# Varying an antibody Fv against a Rhodobacterales metal-binding protein

The target was a metal-binding protein from Rhodobacterales.

Target sequence: MDRIVICSTCETGDGVRDGSGFAERLRMALGAGTLVQEHPCLSMCAQPLSLAFSAPGKATYLFAGIDPARDLDDTLAFAALYAAQPDGWIEDARGAGRLRFCLVGRVPA

Starting Fv, numbered sequentially along each chain: VH: QVQLVQSGAEVKKPGSSVKVSCKASGYTFTESYISWVRQAPGQGLEWIGGINPRSDKTNYNAKFQGRVTITVDKSTTTAYMELSSLRSEDTAVYFCARTGPGTLDYILDVWGQGTTVTVSS VL: DIQMTQSPSSLSASVGDRVTITCKASQSIDDFLAWYQQKPGKAPKFLIYADNRLQSGVPDRFSGSGSGTDFTLTISSLQPEDFATYFCQQYKGNPGTFGQGTKLEIK

Predicted complex (target, then binder):
């Protein structure tokens, strides 16, 4: 099962903790094949909002600097690309829009 | 130390085929797409096609479909491009290039030195 | 295929000049545009991706701007090593296509 882990305590540029709200919008938009979890800290609070994609046997992707106000659709697009790859290694991520610029790490399976 | 080293220059007659090799080193071969691009004398660049070394899936420019075959040998970390039914307008420098693994953009960050193919009667 | 048209096709300039090269796409390519530098007898060298993002190690006198169909490469203060041919490439569509090139020569 694909999993998205979102930092729930990181404050965005206006000092608001937007992680829980972003996680809920992701849950509402995603199918049953993706688990959205919140975690109080991903150790990337200098670059809010942070989140990670992972699954057993798949590559792990770490993102920071996600903008909850504008990056929902790009996050959903990346989730679809990630779901379509059995090993999670996405070679063509052009459809993920602004998330292309938020990648801080990619770890092979 | 990422390198793509190509085979040497070729002189061919019209109607024949050419197979160019591209030896990759300094990175994990299966992590990057390999593309082939050509440049005719005094002309711009033209994408021919590419291959995903992980899956062996190929993608070709429709202009070359039916005349080009791109393959990889994972054991030697080498990509190959074979172009058949050669004509004089196929005279060009042929480059291999990889898609950069450090970005999520589909860009060609490291190029081979080029292989000159001359087609003359 | 998405056509890329560069202008000018050639340009003469002096060291220290500000140089502008343009590239126009036949349809919107969003920000999926790259710039390459090529010196005679050499493979292209990757400079800029996603319209305006510099590759590591590229001097900051190089910049990209634009979006959609109209894109510009600017060299703010030309150096002797910058005399080369410059190509744009769109990578939105399949196949990815290149402009015909702009040859930048020393005056």
């Amino acid at each position: 099962m694909d999993r998205i882990v979102i930092c729930s305590t990181c404050e965005t540029g206006d000092g608001v903790r937007d992680g829980s709200g972003f996680a809920e919008r992701l849950r509402m938009a995603l199918g049953a094949g993706t688990l959205v979890q919140e975690h109080p800290c991903l150790s990337m609070c200098a670059q809010p909002l942070s989140l990670a994609f992972s699954a057993p046997g798949k590559a792990t992707y770490l993102f920071a600097g996600i903008d909850p106000a504008r990056d929902l659709d790009d996050t959903l697009a990346f989730a679809a690309l990630y779901a379509a790859q059995p090993d999670g290694w996405i070679e063509d991520a052009r459809g993920a829009g602004r998330l292309r610029f938020c990648l801080v790490g990619r770890v092979p399976a | 130390q990422v390198q793509l080293v190509q085979s040497g220059a070729e002189v061919k007659k019209p109607g024949s085929s050419v197979k160019v090799s591209c030896k990759a080193s300094g990175y994990t071969f299966t992590e990057s797409y390999i593309s082939w691009v050509r440049q005719a004398p005094g002309q711009g660049l033209e994408w021919i096609g590419g291959i995903n070394p992980r899956s062996d899936k190929t993608n070709y420019n429709a202009k070359f479909q039916g005349r080009v075959t791109i393959t990889v040998d994972k054991s030697t970390t080498t990509a190959y491009m074979e172009l058949s039914s050669l004509r004089s307008e196929d005279t060009a420098v042929y480059f291999c290039a990889r898609t950069g693994p450090g970005t999520l953009d589909y860009i060609l960050d490291v190029w081979g030195q080029g292989t000159t193919v001359t087609v003359s009667s | 295929d998405i056509q890329m048209t560069q202008s000018p096709s050639s340009l003469s300039a002096s060291v220290g000049d500000r140089v502008t090269i343009t590239c126009k796409a036949s349809q919107s390519i969003d920000d999926f545009l790259a710039w390459y530098q090529q010196k005679p007898g050499k493979a292209p060298k990757f400079l800029i991706y996603a319209d305006n993002r510099l590759q590591s190690g590229v001097p900051d006198r190089f910049s990209g701007s634009g979006s959609g169909t109209d894109f510009t490469l600017t060299i703010s203060s030309l150096q002797p090593e910058d005399f080369a041919t410059y190509f744009c490439q769109q990578y939105k569509g399949n196949p990815g296509t290149f402009g015909q090139g702009t040859k930048l020569e020393i005056k």

All structures and binding outcomes here were predicted by computer, and none was measured in an assay.

## 1. Heavy-chain L104S + light-chain G93S

With L104S + G93S in place, the mutant was predicted to underperform the starting design, which remained the incumbent. Heavy-chain Leu104, in CDR-H3, had nestled against target Phe63, Ala93, Arg100 and Leu103, while light-chain Gly93, in CDR-L3, only grazed target Arg94. The mutant could not be placed reliably on the target. Losing leucine's hydrophobic bulk was the likelier cause, though neither replacement was tested alone.

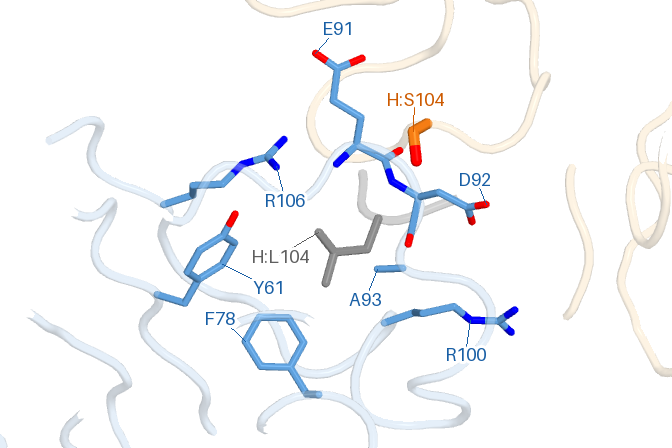
Heavy-chain L104S overlaid on the earlier pose, with the old side chain gray, the new one orange and target residues, including Ala93 and Arg100, blue. Each close-up shows one of several predicted models, with close polar atoms joined by dashes; the description keeps to bonds found in a majority of the models.

## 2. Heavy-chain D105S + light-chain F32L

The predicted effect of D105S + F32L on binding was negative. Heavy-chain Asp105, in CDR-H3, had formed a salt bridge with target Arg100, and light-chain Phe32, in CDR-L1, had lain against target Arg94 and Arg100. No dependable complex emerged, and the pair was dropped. Carboxylates and aromatic rings both suit arginine, so either loss could have mattered.

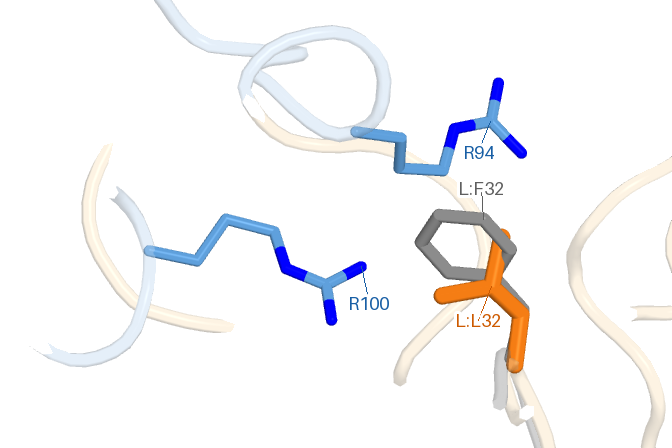
Light-chain F32L overlaid on the earlier pose, beside target Arg94 and Arg100.

## 3. Light-chain R53L

R53L was expected to weaken binding and was set aside. Light-chain Arg53, in CDR-L2, had rested against target Phe101. Leucine is ordinarily a reasonable partner for a phenyl ring, and with the mutant's binding geometry uncertain, the contacts did not explain the decline.

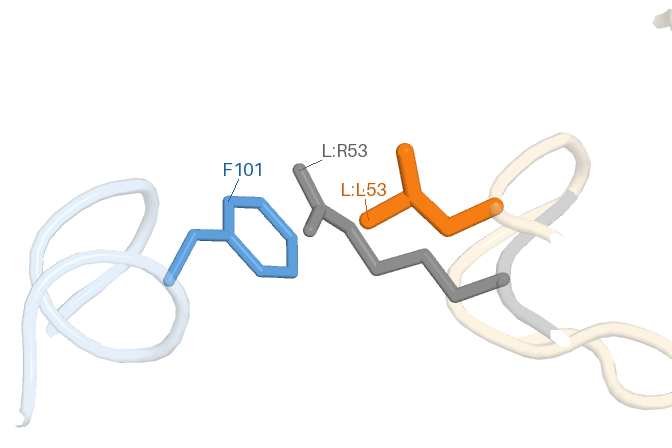
Light-chain R53L beside target Phe101.

## 4. Heavy-chain N52R + G102E

Mutant N52R + G102E showed enhanced binding in the prediction and became the incumbent. In CDR-H2, Asn52 had scarcely reached target Glu91, whereas the longer, positive Arg52 lay against it and formed a salt bridge. In CDR-H3, Gly102 had made no lasting contact, and Glu102 only brushed target Leu103. The salt bridge offered a plausible explanation, but the two contributions were not separated.

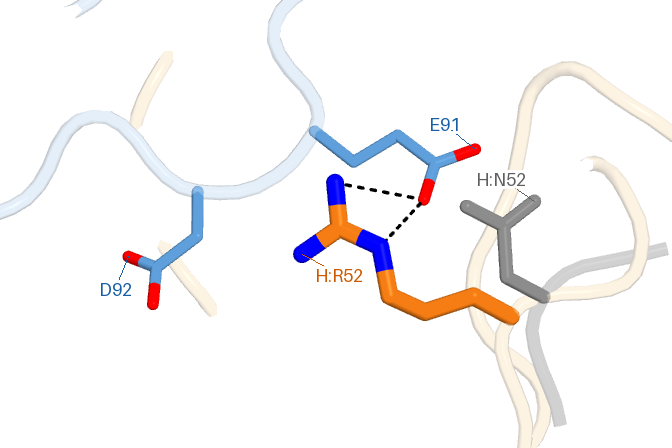
Heavy-chain N52R beside target Glu91 and Asp92.

## 5. Heavy-chain R54D + light-chain F32Y

With R54D + F32Y in place, predicted binding fell far below the incumbent's, and neither was kept. Heavy-chain Arg54, in CDR-H2, had leaned on target Trp89 and made a salt bridge with target Asp87, so aspartate probably turned attraction into repulsion. Light-chain Tyr32 added a hydroxyl to a ring that had contacted target Arg94 and Arg100. The mutant had no trustworthy pose, and either replacement could have contributed.

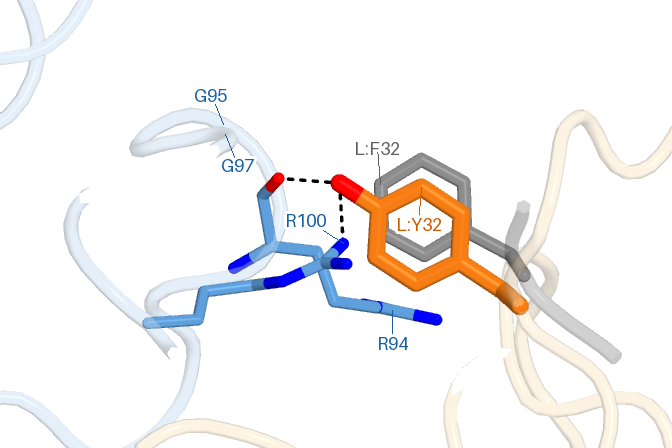
Light-chain F32Y with target Arg94, Gly95, Gly97 and Arg100.

## 6. Heavy-chain E31D

The computed effect of E31D on binding was neutral, so Glu31 stayed. At this CDR-H1 position, both residues packed against target Trp89 and hydrogen-bonded to it through their backbone. Shortening the acidic side chain by one carbon apparently disturbed little.

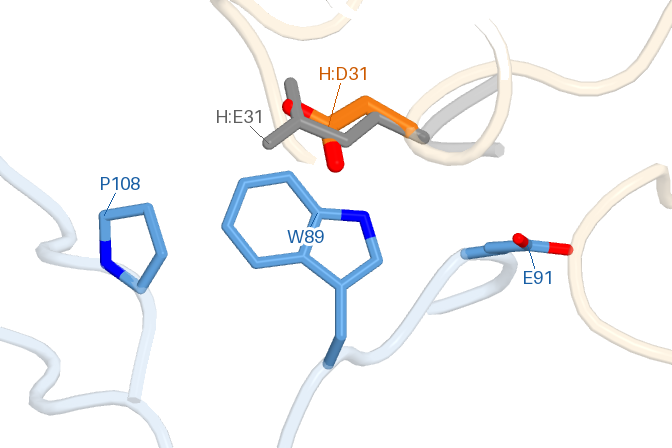
Heavy-chain E31D with target Trp89, Glu91 and Pro108.

## 7. Heavy-chain G100S

G100S was expected to strengthen binding and was carried forward. Neither glycine nor serine at this CDR-H3 position touched the target consistently, but heavy-chain Tyr33 now packed against target Glu91. Serine allows fewer backbone conformations than glycine, so it may have helped indirectly by steadying the loop.

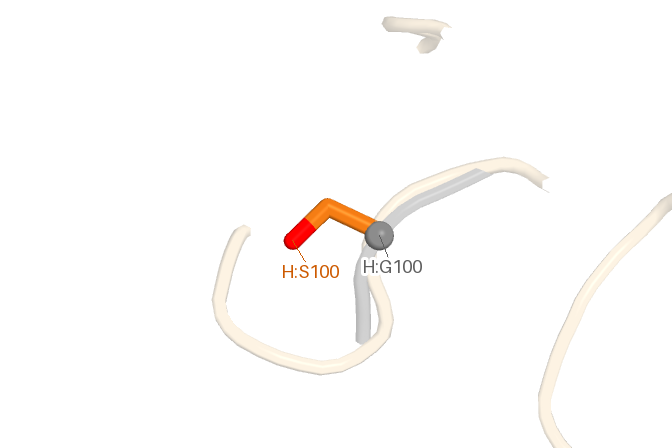
Heavy-chain G100S, with no target residue close enough to be drawn.

## 8. Heavy-chain E31S

Mutant E31S showed greatly diminished binding in the prediction and was discarded. Ser31 kept both the packing and the backbone hydrogen bond with target Trp89, so local contacts did not explain the drop.

Elsewhere, heavy-chain Tyr33 lost its packing against target Glu91, and heavy-chain Arg52 lost hydrogen bonds to target Gln85 and the Trp89 backbone. Light-chain Lys92 gained a backbone hydrogen bond to target Arg94. The small serine may have let the interface settle differently.

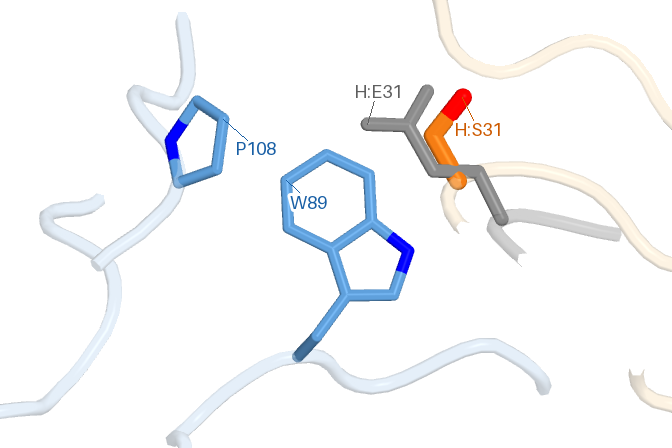
Heavy-chain E31S beside target Trp89 and Pro108.

## 9. Heavy-chain Y106P

With Y106P in place, the mutant was predicted to outperform the incumbent and succeeded it. Pro106, in CDR-H3, sat against target Asp92 and Arg94 just as tyrosine had, so no new partner accounted for the gain. Proline's ring restricts its backbone, which may have held the loop in a shape suited to the target.

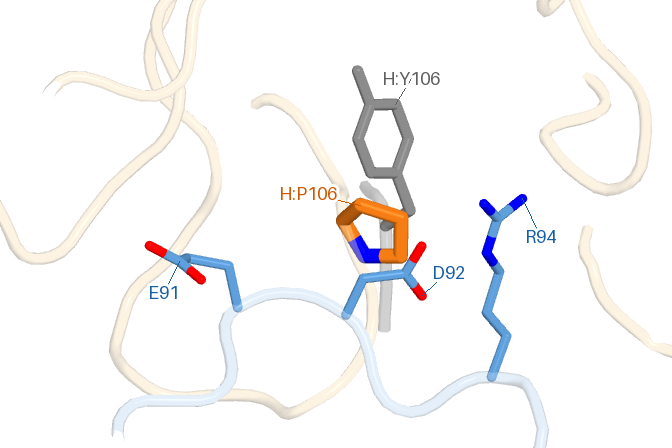
Heavy-chain Y106P with target Glu91, Asp92 and Arg94.

## 10. Heavy-chain R52Y

The modelled effect of R52Y on binding was negative, and Arg52 was retained. Tyrosine still lay against target Glu91 but gave up the salt bridge, along with the hydrogen bonds to target Gln85 and the Trp89 backbone. Heavy-chain Glu31, Tyr33 and Asp105 also lost contacts. This suggested that arginine's charge and hydrogen-bond donors mattered beyond its bulk.

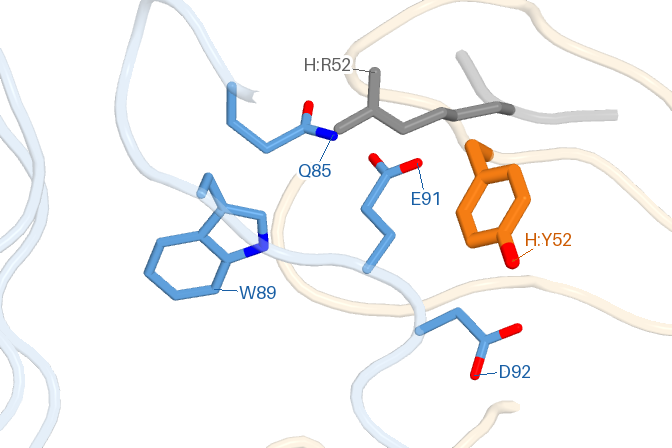
Heavy-chain R52Y with target Gln85, Trp89, Glu91 and Asp92.

## 11. Heavy-chain Y33S + P106F

Y33S + P106F was expected to weaken binding sharply and was rejected. In CDR-H1, Ser33 hardly reached target Glu91, where the tyrosine had packed. Phe106 kept contact with target Arg94 but not Asp92, and heavy-chain Arg52 lost its hydrogen bonds to target Gln85 and Trp89. Lost aromatic packing, a looser CDR-H3 or both could have been responsible.

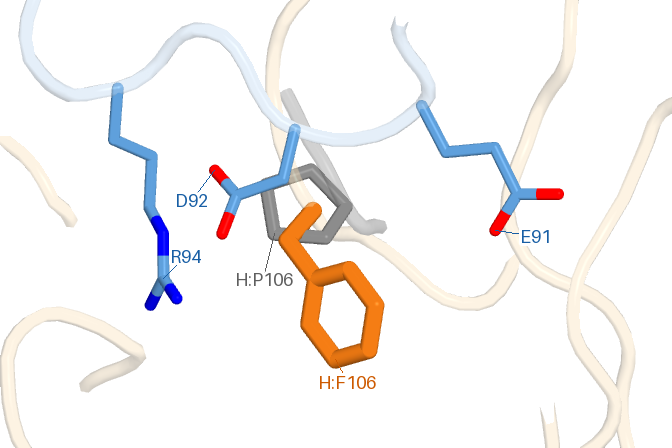
Heavy-chain P106F with target Glu91, Asp92 and Arg94.

## 12. Light-chain Y91F

Mutant Y91F preserved predicted binding, leaving the incumbent in place. In CDR-L3, Phe91 reproduced tyrosine's packing and backbone hydrogen bond with target Arg94, so the hydroxyl seemed dispensable. Light-chain Tyr49 gained contact with target Phe101, without evident benefit.

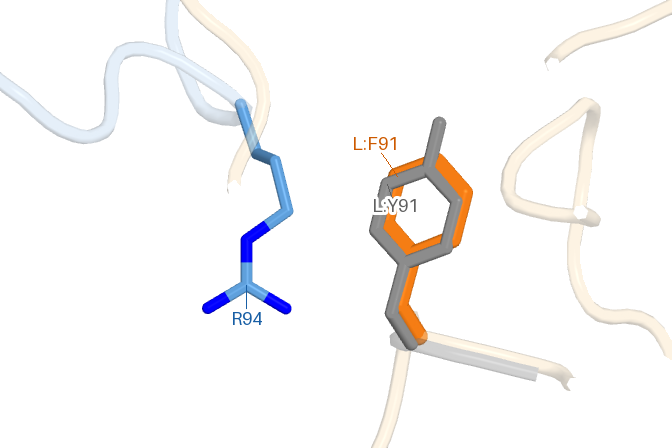
Light-chain Y91F beside target Arg94.

## 13. Light-chain R53T

With R53T in place, the mutant was predicted to roughly match the incumbent and was not adopted. The short threonine only skimmed target Phe101, and heavy-chain Asp105 lost its packing against target Arg100. Close contact from position 53 therefore appeared unnecessary in this background.

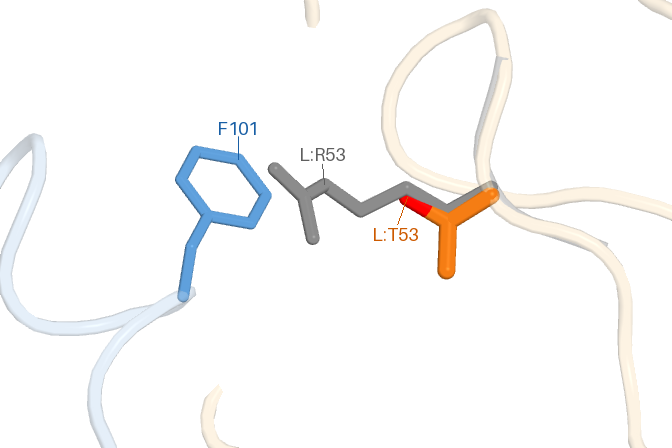
Light-chain R53T beside target Phe101.

## 14. Light-chain R53M

The predicted effect of R53M on binding was neutral, so Arg53 stayed. Methionine's long, uncharged side chain kept the packing against target Phe101, while heavy-chain Asp105 again lost its packing against target Arg100. Positive charge seemed optional here. Leucine's earlier setback may have reflected its particular shape or the different incumbent.

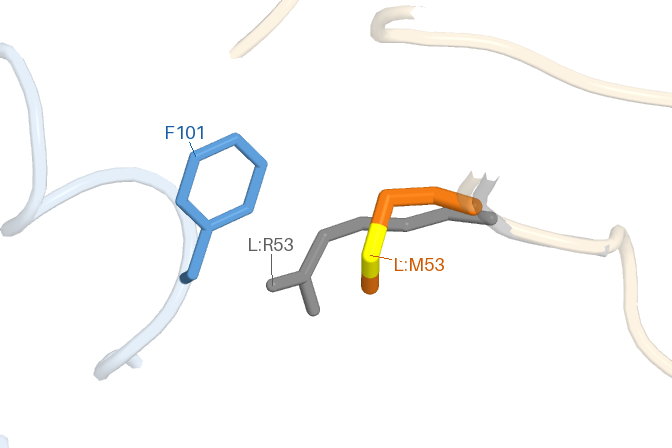
Light-chain R53M beside target Phe101.

## 15. Heavy-chain L104W

L104W was expected to weaken binding greatly and was dropped. Tryptophan kept leucine's packing partners, reached target Tyr61, Phe78 and Arg106, and hydrogen-bonded to the backbone of target Ile90. However, the backbone-to-backbone hydrogen bond with target Ala93 disappeared, heavy-chain Glu31 let go of target Trp89, and heavy-chain Tyr33 no longer packed against target Glu91. The bulky ring probably gained its contacts by displacing the neighboring loops.

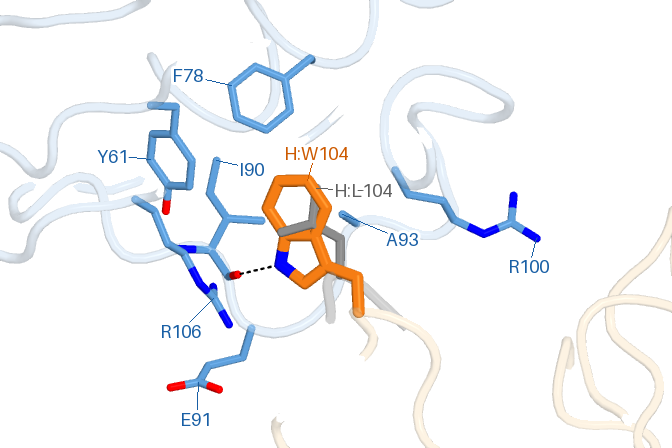
Heavy-chain L104W with target Tyr61, Phe78, Ile90, Glu91, Ala93, Arg100 and Arg106.

## 16. Heavy-chain E31L

Mutant E31L preserved computed binding and did not displace the incumbent. Leu31 kept the packing and backbone hydrogen bond with target Trp89 and also reached target Pro108, while heavy-chain Thr103 gained a backbone hydrogen bond to target Arg106. Since glutamate, aspartate and leucine all served and serine did not, size seemed more important than charge.

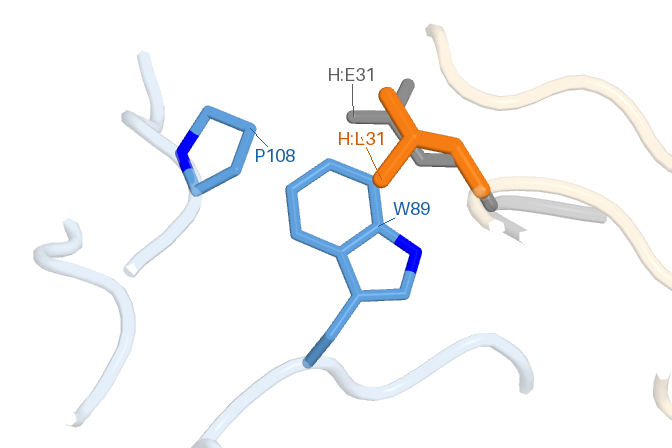
Heavy-chain E31L beside target Trp89 and Pro108.

## The final design

The best design was mutant 9, carrying heavy-chain N52R + G100S + G102E + Y106P. It was predicted to bind far better than the start, and its interface was modelled with confidence.

Final sequence: VH: QVQLVQSGAEVKKPGSSVKVSCKASGYTFTESYISWVRQAPGQGLEWIGGIRPRSDKTNYNAKFQGRVTITVDKSTTTAYMELSSLRSEDTAVYFCARTSPETLDPILDVWGQGTTVTVSS VL: DIQMTQSPSSLSASVGDRVTITCKASQSIDDFLAWYQQKPGKAPKFLIYADNRLQSGVPDRFSGSGSGTDFTLTISSLQPEDFATYFCQQYKGNPGTFGQGTKLEIK

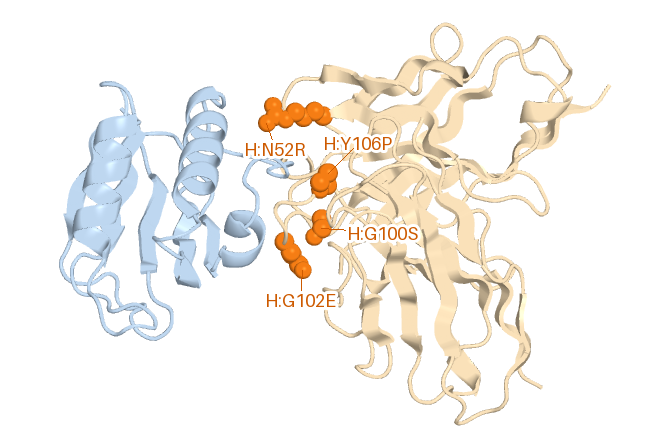
The whole final complex, with the target pale blue, the binder pale orange and side chains that differ from the start as orange spheres.

## What this target wants from a binder

The predictions favored arginines facing the target's acidic loop: heavy-chain Arg52 at target Glu91 and heavy-chain Arg54 at target Asp87, with heavy-chain Tyr33 also against Glu91. Around target Arg94 and Arg100 they favored acidic and aromatic partners, including heavy-chain Asp105, light-chain Phe32 and either tyrosine or phenylalanine at light-chain 91. The evidence for Arg54, Tyr33, Asp105 and Phe32 came only from paired replacements.

In CDR-H3, they favored leucine at 104 for the hydrophobic patch around target Phe63 and Leu103, plus serine at 100 and proline at 106, probably for loop shape. Heavy-chain 31 accepted medium-sized side chains, acidic or hydrophobic, against target Trp89. Light-chain 53 tolerated arginine, threonine or methionine, although leucine fared worse in the starting design.

The predictions argued against serine at heavy-chain 31, tyrosine at 52 and tryptophan at 104, and more tentatively against an acid facing target Asp87. Extra contacts at one position were no bargain when the surrounding interface lost its own.